# Side-chain recognition in a minibinder against NAD kinase

The target is an actinomycete NAD kinase, the enzyme that phosphorylates NAD to make NADP.

Target sequence: MVFHHHYRQPAIVAAASVRGYLENAGITVVDRTSTEPIELIIVLGGDGTILEAANIAHRQGVPVIGVNLGHVGFLAEAEEEELGELCERVVRGEYQVERRMCIDVEVRHPDGSVQSEWAANDIAVLSTDKGHPALLAFGVDGEAVSEYGADGLIVSTPTGSTAYNFSVGGPVVWPDVQALVLSPLAAHGLFTRSLVLGPSSVLEIQVLPQQVQDCEVWADGRRILPAPLGSSIRVTKSTTDMQLARLVSLPFSARLVKKFGLPVEGWRGR

Starting 69-residue minibinder: ERRPSVKQANDFSPEELRAVMEAILESPEGQRELLDYWRRHGFDEMAREVEANVGNPDYRRALIRMFTR

Predicted complex (target, then binder):
């Protein structure tokens, strides 16, 4: 009998091993469906899985610690080879909490109804029909700034600057910077560069009614709010941070070099 | 003093965890592969304790409950 051919089996074994270690050490381990009060969420997976768990952690005000199971990411704290040490540190409470700013989004519909979401990486205002640009206006702190004919507008946190923002040509922003980054997606117009806004800025985006395409707002690529013609979208810094549990103090520059395999051979005569 | 609860935010159901761990611990080959996994990933002490006791069926049942609760 060959039960080792399941590609999910190594990840399942990792999850069971962590659970067994923590339970044997007297820590109660609950599954994702539990409503019991918790103090920490452990994630076995890449940045996408960590962001999904961050939604649960955000509502409970607790930190997340992530373990990479094969992909280098910006949010994971440990590699799979280090699982035993991670578990020991969790048992001892020997970790520090790094706080990352988040953003809130509010969509006011033409009928006056309002929906809200939050994001750790970004929100994206996108046309509902691929290949048909949206006509979007935006303003900052109550003052009109510009209009775009674009496939969308991305509003990123510093944490998210290496995600969708990076893919559309926006700047990388160190996670300890407090800022919002506005980056257009496939914009047509004179002002198509990214903007970096202060943490107190109020960004408003209007889905202009003189077009045929409704928009949607995607929070962290997962949570979708409809934004039909005439909607107003308000983005601000959240009062609630995302909390990441850290075992080591690794500089962001080192994480960036590792993620992208950047050449550093000439630095200081290496 | 009782330590706080920790949530494991994986996509695996408790039933999946149990089925896999039961299958692994049912055979000596599965047991050896699990012990080798633990040694490679920093669970050396757990590997030693389990290796010493895995022949006891009551121990195996308790182990499965702990790992898949």
């Amino acid at each position: 009998m060959v039960f080792h051919h399941h590609y999910r089996q190594p990840a399942i074994v990792a999850a069971a091993s962590v659970r067994g270690y923590l339970e044997n050490a007297g820590i109660t381990v609950v599954d994702r469906t539990s409503t019991e009060p918790i103090e920490l969420i452990i994630v076995l997976g890449g940045d996408g899985t960590i962001l999904e768990a961050a939604n649960i952690a955000h509502r409970q005000g607790v930190p997340v610690i992530g373990v990479n199971l094969g992909h280098v990411g910006f949010l994971a704290e440990a590699e799979e080879e280090e699982l035993g040490e991670l578990c020991e540190r969790v048992v001892r409470g020997e970790y520090q909490v790094e706080r990352r700013m988040c953003i809130d989004v509010e969509v006011r519909h033409p009928d006056g109804s309002v929906q809200s979401e939050w994001a750790a990486n970004d929100i994206a205002v996108l046309s509902t029909d691929k290949g048909h640009p949206a006509l979007l206006a935006f303003g900052v702190d109550g003052e009109a700034v510009s209009e775009y004919g674009a496939d969308g507008l991305i509003v990123s946190t510093p944490t998210g600057s290496t995600a969708y923002n990076f893919s559309v040509g926006g700047p990388v922003v160190w996670p300890d910077v407090q800022a919002l980054v506005l980056s257009p997606l496939a914009a047509h117009g004179l002002f198509t560069r990214s903007l970096v806004l202060g943490p107190s800025s109020v960004l408003e985006i209007q889905v202009l009614p003189q077009q045929v395409q409704d928009c949607e707002v995607w929070a962290d690529g997962r949570r979708i709010l409809p934004a039909p013609l005439g909607s107003s979208i308000r983005v601000t810094k959240s009062t609630t941070d995302m909390q990441l549990a850290r075992l080591v103090s690794l500089p962001f520059s080192a994480r960036l070099v590792k993620k992208f395999g950047l050449p550093v051979e000439g630095w200081r005569g290496r | 003093e009782r330590r706080p609860s920790v949530k494991q935010a994986n996509d695996f159901s408790p039933e999946e965890l149990r089925a896999v761990m039961e299958a692994i611990l049912e055979s000596p080959e599965g047991q050896r592969e699990l012990l080798d996994y633990w040694r490679r990933h920093g669970f050396d002490e757990m590997a030693r304790e389990v290796e010493a006791n895995v022949g006891n069926p009551d121990y195996r049942r308790a182990l499965i409950r702990m790992f898949t609760r």

The binder's N-terminal segment lies along the target's Thr28–Arg32 loop and Ile41–Leu44 strand, while its helical body meets the target's Arg8–Asn24 helix and the region around Gly84. All structures and outcomes here come from prediction, and none from experiment. Each trial makes substitutions in the parent, the best binder so far.

## 1. Phe43 to Gln

Replacing Phe43 with Gln sharply reduces predicted binding. The parent's ring rests against the target's Ser17, Tyr21, Leu83, Gly84 and Cys87, whereas the variant cannot be placed reliably. A polar amide is probably a poor fit for this largely nonpolar patch.

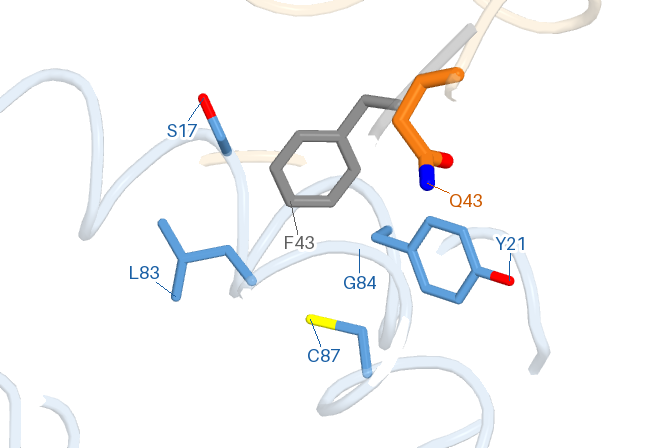
Phe43 to Gln, overlaid on the parent's pose near target Tyr21, Leu83 and Cys87, with the old side chain gray, the new one orange and target residues blue. Dashes in these pictures mark polar contacts in a single prediction; the description keeps to bonds found in a majority of the models.

## 2. Glu16 to Gln

With Gln in place of Glu16, predicted binding is essentially unchanged. The salt bridge to the target's Arg8 disappears and no lasting contact replaces it, so this charge pair seems to contribute little. The parent is retained.

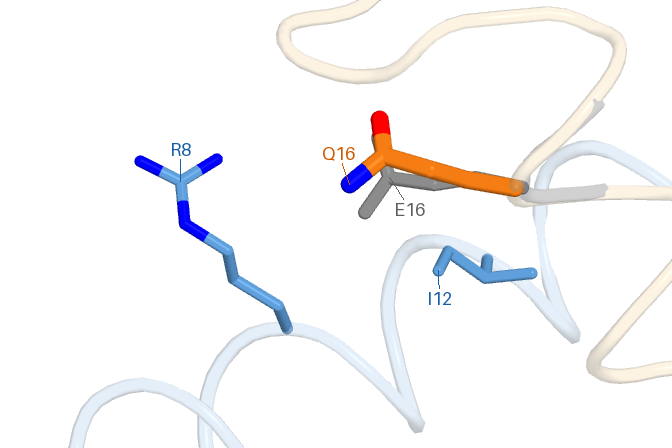
Glu16 to Gln, beside target Arg8 and Ile12.

## 3. Val6 to Ile and His41 to Lys

Changing Val6 to Ile and His41 to Lys brings a large predicted gain. Ile6 keeps valine's contacts with the target's Ile27, Leu40 and Ile42 and also reaches Leu22 and Glu39. Lys41 forms a salt bridge with the target's Glu80, whose backbone histidine had hydrogen-bonded. Elsewhere, binder Arg3 pairs with the target's Glu39.

Fuller packing and better charge pairing are both plausible causes, but the substitutions cannot be judged separately. This variant becomes the parent.

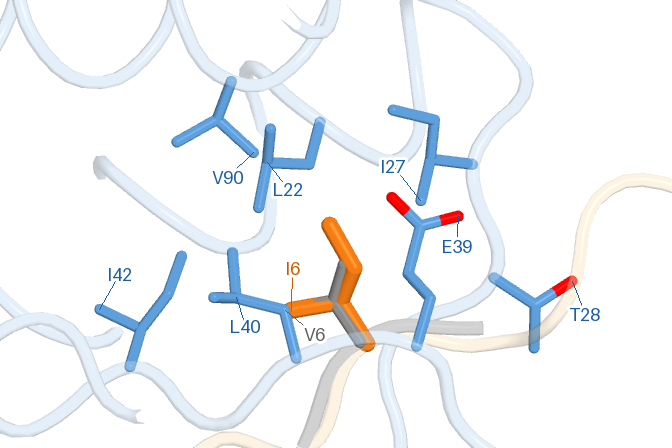
Val6 to Ile, among target Leu22, Ile27, Leu40 and Ile42.

## 4. Glu16 to Ile and Phe67 to Val

Predicted affinity decreases steeply when Glu16 becomes Ile and Phe67 becomes Val. Ile16 loses the bridge to the target's Arg8 and only grazes Ile12. Val67 touches the target's Ala16 instead of Gly20, and binder Arg3 lets go of the target's Ile27 and Glu39. Since trial 2 tolerates losing the Arg8 bridge, suspicion falls on the shape of either new side chain.

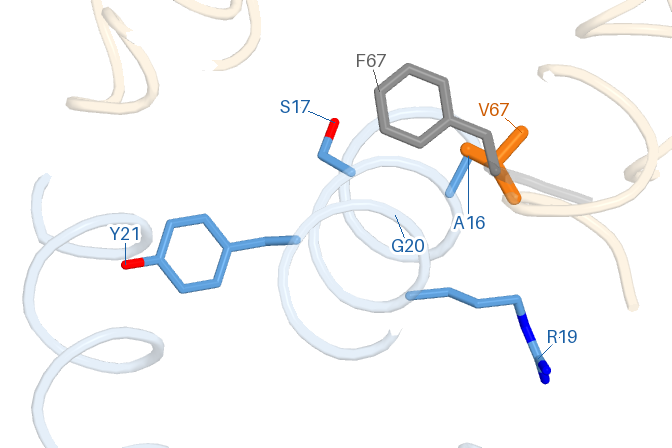
Phe67 to Val, near target Ala16 and Gly20.

## 5. Glu33 to Asp

Shortening Glu33 to Asp gives a design that ranks lower. Glutamate merely brushes the target's Phe3, and aspartate makes no persistent contact, which explains little. The effect may be indirect: binder Asn10 loses the target's Leu44, and binder Lys41 its salt bridge to the target's Glu80.

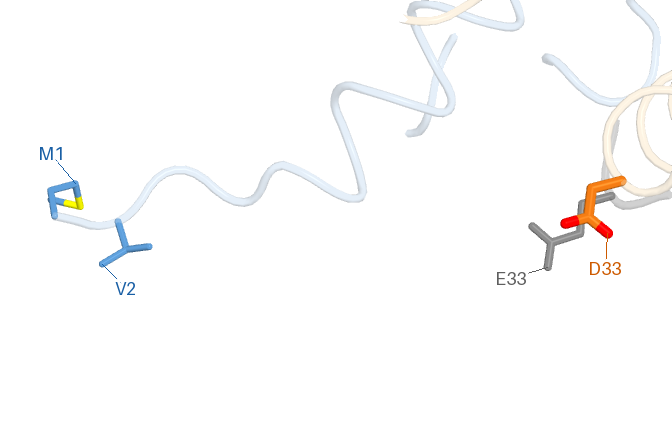
Glu33 to Asp, with target Met1 and Val2.

## 6. Gln8 to Arg

Exchanging Gln8 for Arg causes a large predicted loss. Glutamine packs against the target's Ala15 and hydrogen-bonds to its backbone, while its own main chain pairs with the target's Val30. Arginine keeps none of this, only skimming the target's Arg19 and Val30–Arg32. A long cation may be hard to accommodate near the target's own arginines.

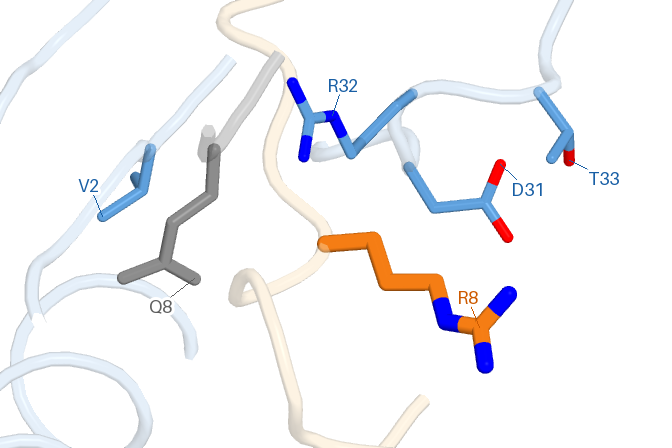
Gln8 to Arg, with the parent overlaid on the new pose near target Asp31, Arg32 and Thr33.

## 7. Lys7 to Thr and Gly30 to Arg

A variant with Lys7 to Thr and Gly30 to Arg is predicted to bind far worse. Lysine lies against the target's Val30–Arg32, Ile38 and Ile41, and hydrogen-bonds to the backbone of Arg32 and Ser34. Threonine retains only main-chain pairing with the target's Ile42. Binder Arg30 makes glancing contact with the target's Gln9, where glycine had no stable partner. Threonine may be too short, though Arg30 could share the blame.

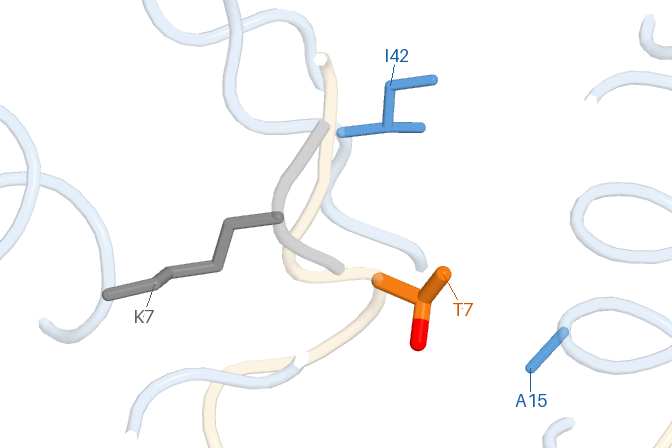
Lys7 to Thr, with the parent overlaid on the new pose near target Ala15 and Ile42.

## 8. Gln8 to Trp

Substituting Trp for Gln8 reduces predicted binding. The indole packs more widely, against the target's Ala15, Val18, Ile42 and Leu44, but glutamine's hydrogen bond to Ala15 is gone. Binder Arg3 also leaves the target's Glu39. Extra nonpolar contact apparently does not make up for these losses.

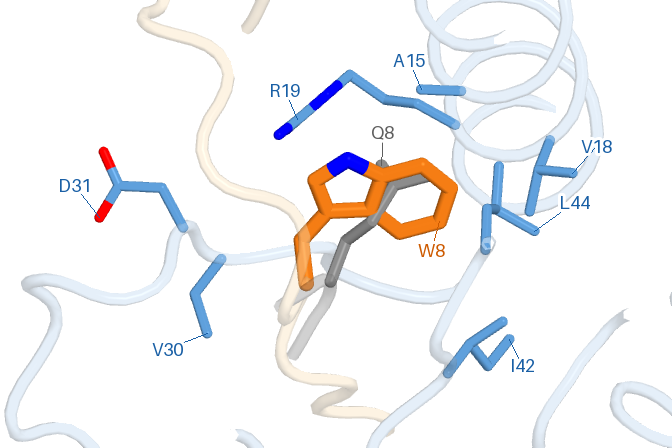
Gln8 to Trp, among target Ala15, Val18, Ile42 and Leu44.

## 9. Asp11 to Pro

Predicted affinity increases when Asp11 becomes Pro. Both residues lie against the target's Arg32, but binder Gln8 now gains a main-chain hydrogen bond to that residue, and binder Phe67 reaches the target's Ala16. Proline restricts backbone rotation and may hold the loop in a suitable shape. The substitution is carried forward.

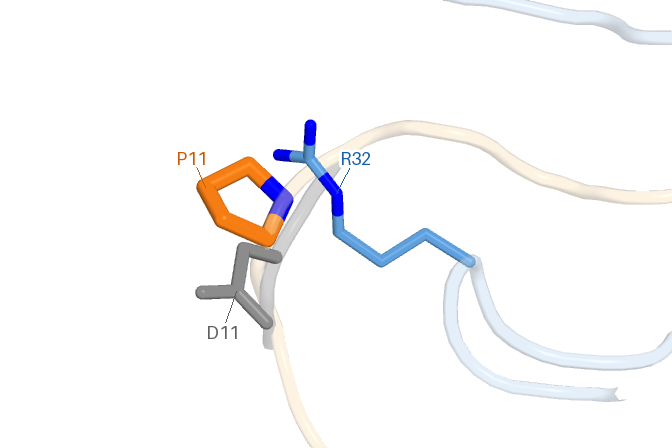
Asp11 to Pro, beside target Arg32.

## 10. Pro4 to Met and Lys7 to Tyr

The combination of Pro4 to Met and Lys7 to Tyr ranks lower. Met4 trades the target's Ile38 for Ile27 and a main-chain bond to Thr28. Tyr7 keeps lysine's packing and adds the target's Ile56, but loses the hydrogen bonds to Arg32, Ser34 and Gln60. Binder Arg3 again disengages from the target's Glu39, perhaps because its neighbor shifts. Either substitution could be responsible.

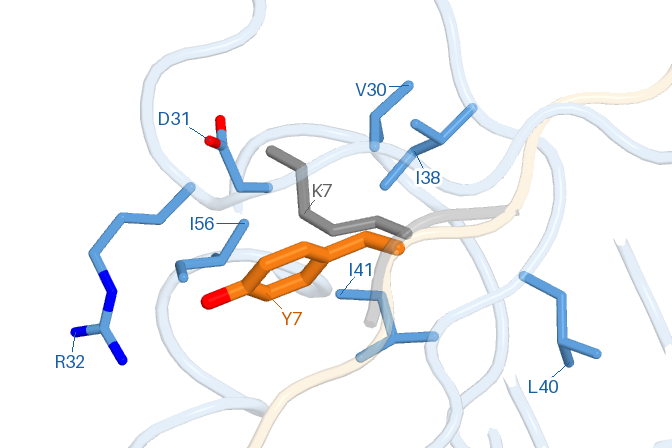
Lys7 to Tyr, among target Val30, Ile38, Ile41 and Ile56.

## 11. Lys7 to Arg and Gln8 to Arg

Converting both Lys7 and Gln8 to Arg produces a severe predicted loss. In the parent, these residues pair with the target's backbone on either side, and the variant has no dependable bound arrangement. Arginine at position 8 is damaging by itself in trial 6, so little can be concluded about position 7.

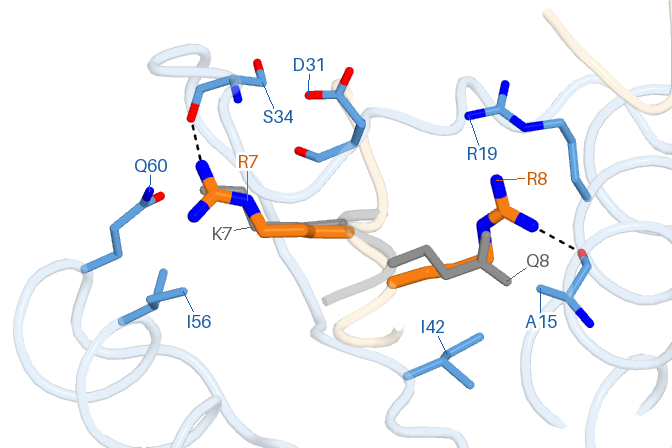
Lys7 to Arg and Gln8 to Arg, with target Ala15, Arg19, Asp31, Ser34 and Gln60.

## 12. Arg3 to Ala

Trimming Arg3 to Ala greatly reduces predicted binding. Arginine packs against the target's Ile27 and Val91, forms a salt bridge with Glu39 and hydrogen-bonds to the backbone of Val90 and Val91. Alanine scarcely reaches the target's Gly26 and Thr28, and binder Pro4 and Ser5 also lose contacts. The long, charged side chain appears to fasten this end of the segment.

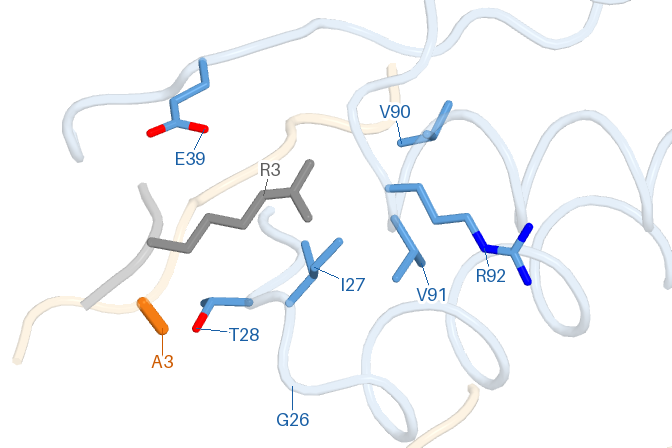
Arg3 to Ala, near target Ile27, Glu39, Val90 and Val91.

## 13. Lys7 to Leu and Pro14 to Arg

Lys7 to Leu with Pro14 to Arg leaves predicted binding about the same. Leucine preserves lysine's packing and main-chain pairing and adds the target's Ile56, but gives up the side-chain hydrogen bonds. Arg14, unlike proline, engages the target, bridging to Asp31 while approaching the like-charged Arg19. Packing may matter more than charge at position 7, or the two substitutions may cancel. The parent stays.

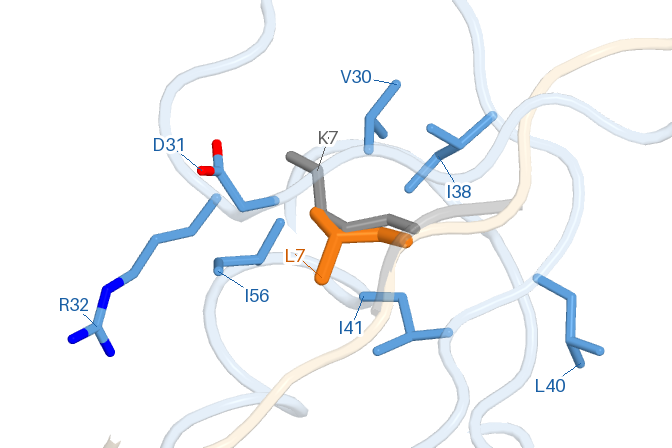
Lys7 to Leu, among target Val30, Ile38, Ile41 and Ile56.

## 14. Gln8 to Leu

With Leu replacing Gln8, the design ranks far lower. Leucine packs against the target's Ala15, Ile42 and Leu44, but loses the hydrogen bonds to Ala15 and Arg32, and binder Arg3 parts from the target's Glu39. Arg, Trp and Leu all forfeit the Ala15 bond, suggesting that glutamine's amide helps position the segment.

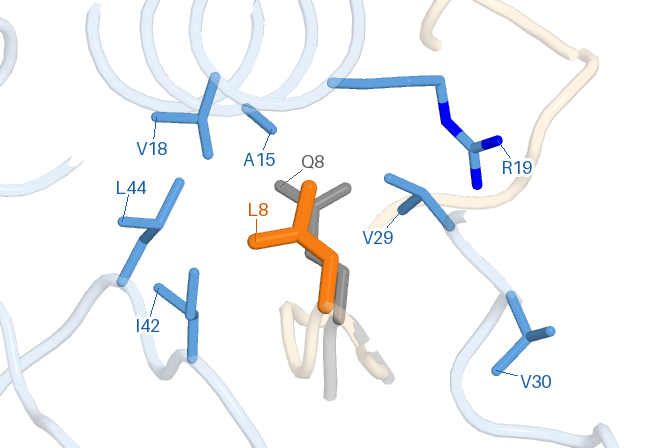
Gln8 to Leu, near target Ala15, Ile42 and Leu44.

## 15. Phe67 to Met

Predicted binding is improved by changing Phe67 to Met. Both side chains cover the target's Ala16 and Gly20, so the contacts offer no clear explanation. Flexible methionine may follow this shallow helix surface more closely than a rigid ring or the short valine of trial 4. The substitution is kept.

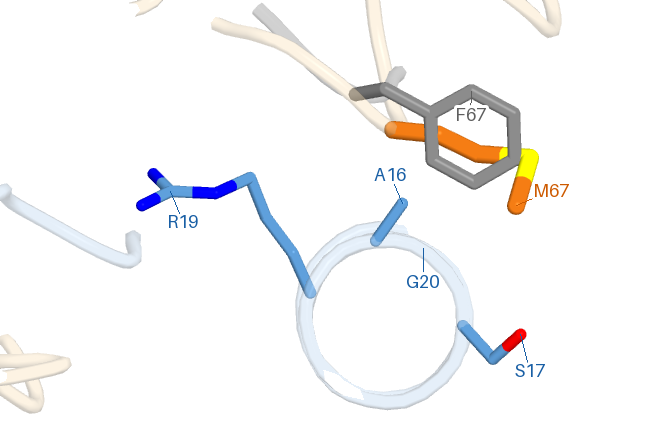
Phe67 to Met, against target Ala16 and Gly20.

## What the target asks of a binder

The best design carries Val6 to Ile, Asp11 to Pro, His41 to Lys and Phe67 to Met. It ranks far above the starting design, and its interface is predicted with confidence.

Final sequence: ERRPSIKQANPFSPEELRAVMEAILESPEGQRELLDYWRRKGFDEMAREVEANVGNPDYRRALIRMMTR

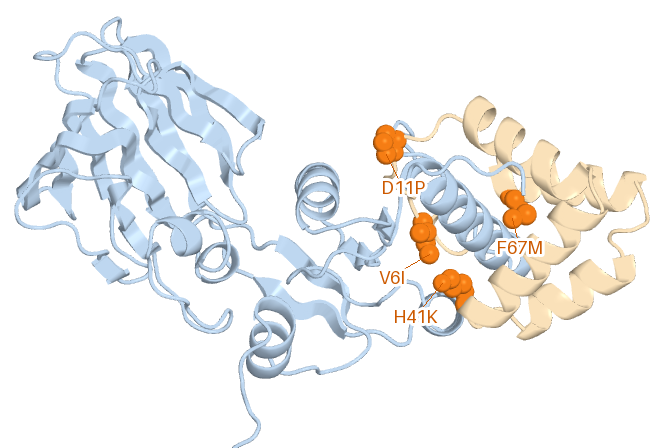
The final complex, with the target pale blue, the binder pale orange and the side chains that differ from the start as orange spheres.

The predictions favor an extended N-terminal segment that pairs with the target's backbone on both sides. Binder position 3 calls for arginine's reach and charge toward the target's Glu39, position 7 for enough length to pack against the target's Ile38 and Ile41, and position 8 for glutamine's hydrogen bond to the target's Ala15. Proline suits position 11.

In the helical body, the predictions favor Phe43 on the target's Tyr21 and Leu83, and Met67 over its Ala16 and Gly20. Nonpolar Ile6 and cationic Lys41 are supported only as a pair, and the charge of Glu16 looks dispensable.

The predictions argue against truncating binder Arg3, replacing Gln8 with a charged or hydrophobic residue, placing a polar amide at position 43, or shortening Glu33. Added packing is a poor guide when it costs a well-placed hydrogen bond or dislodges Arg3.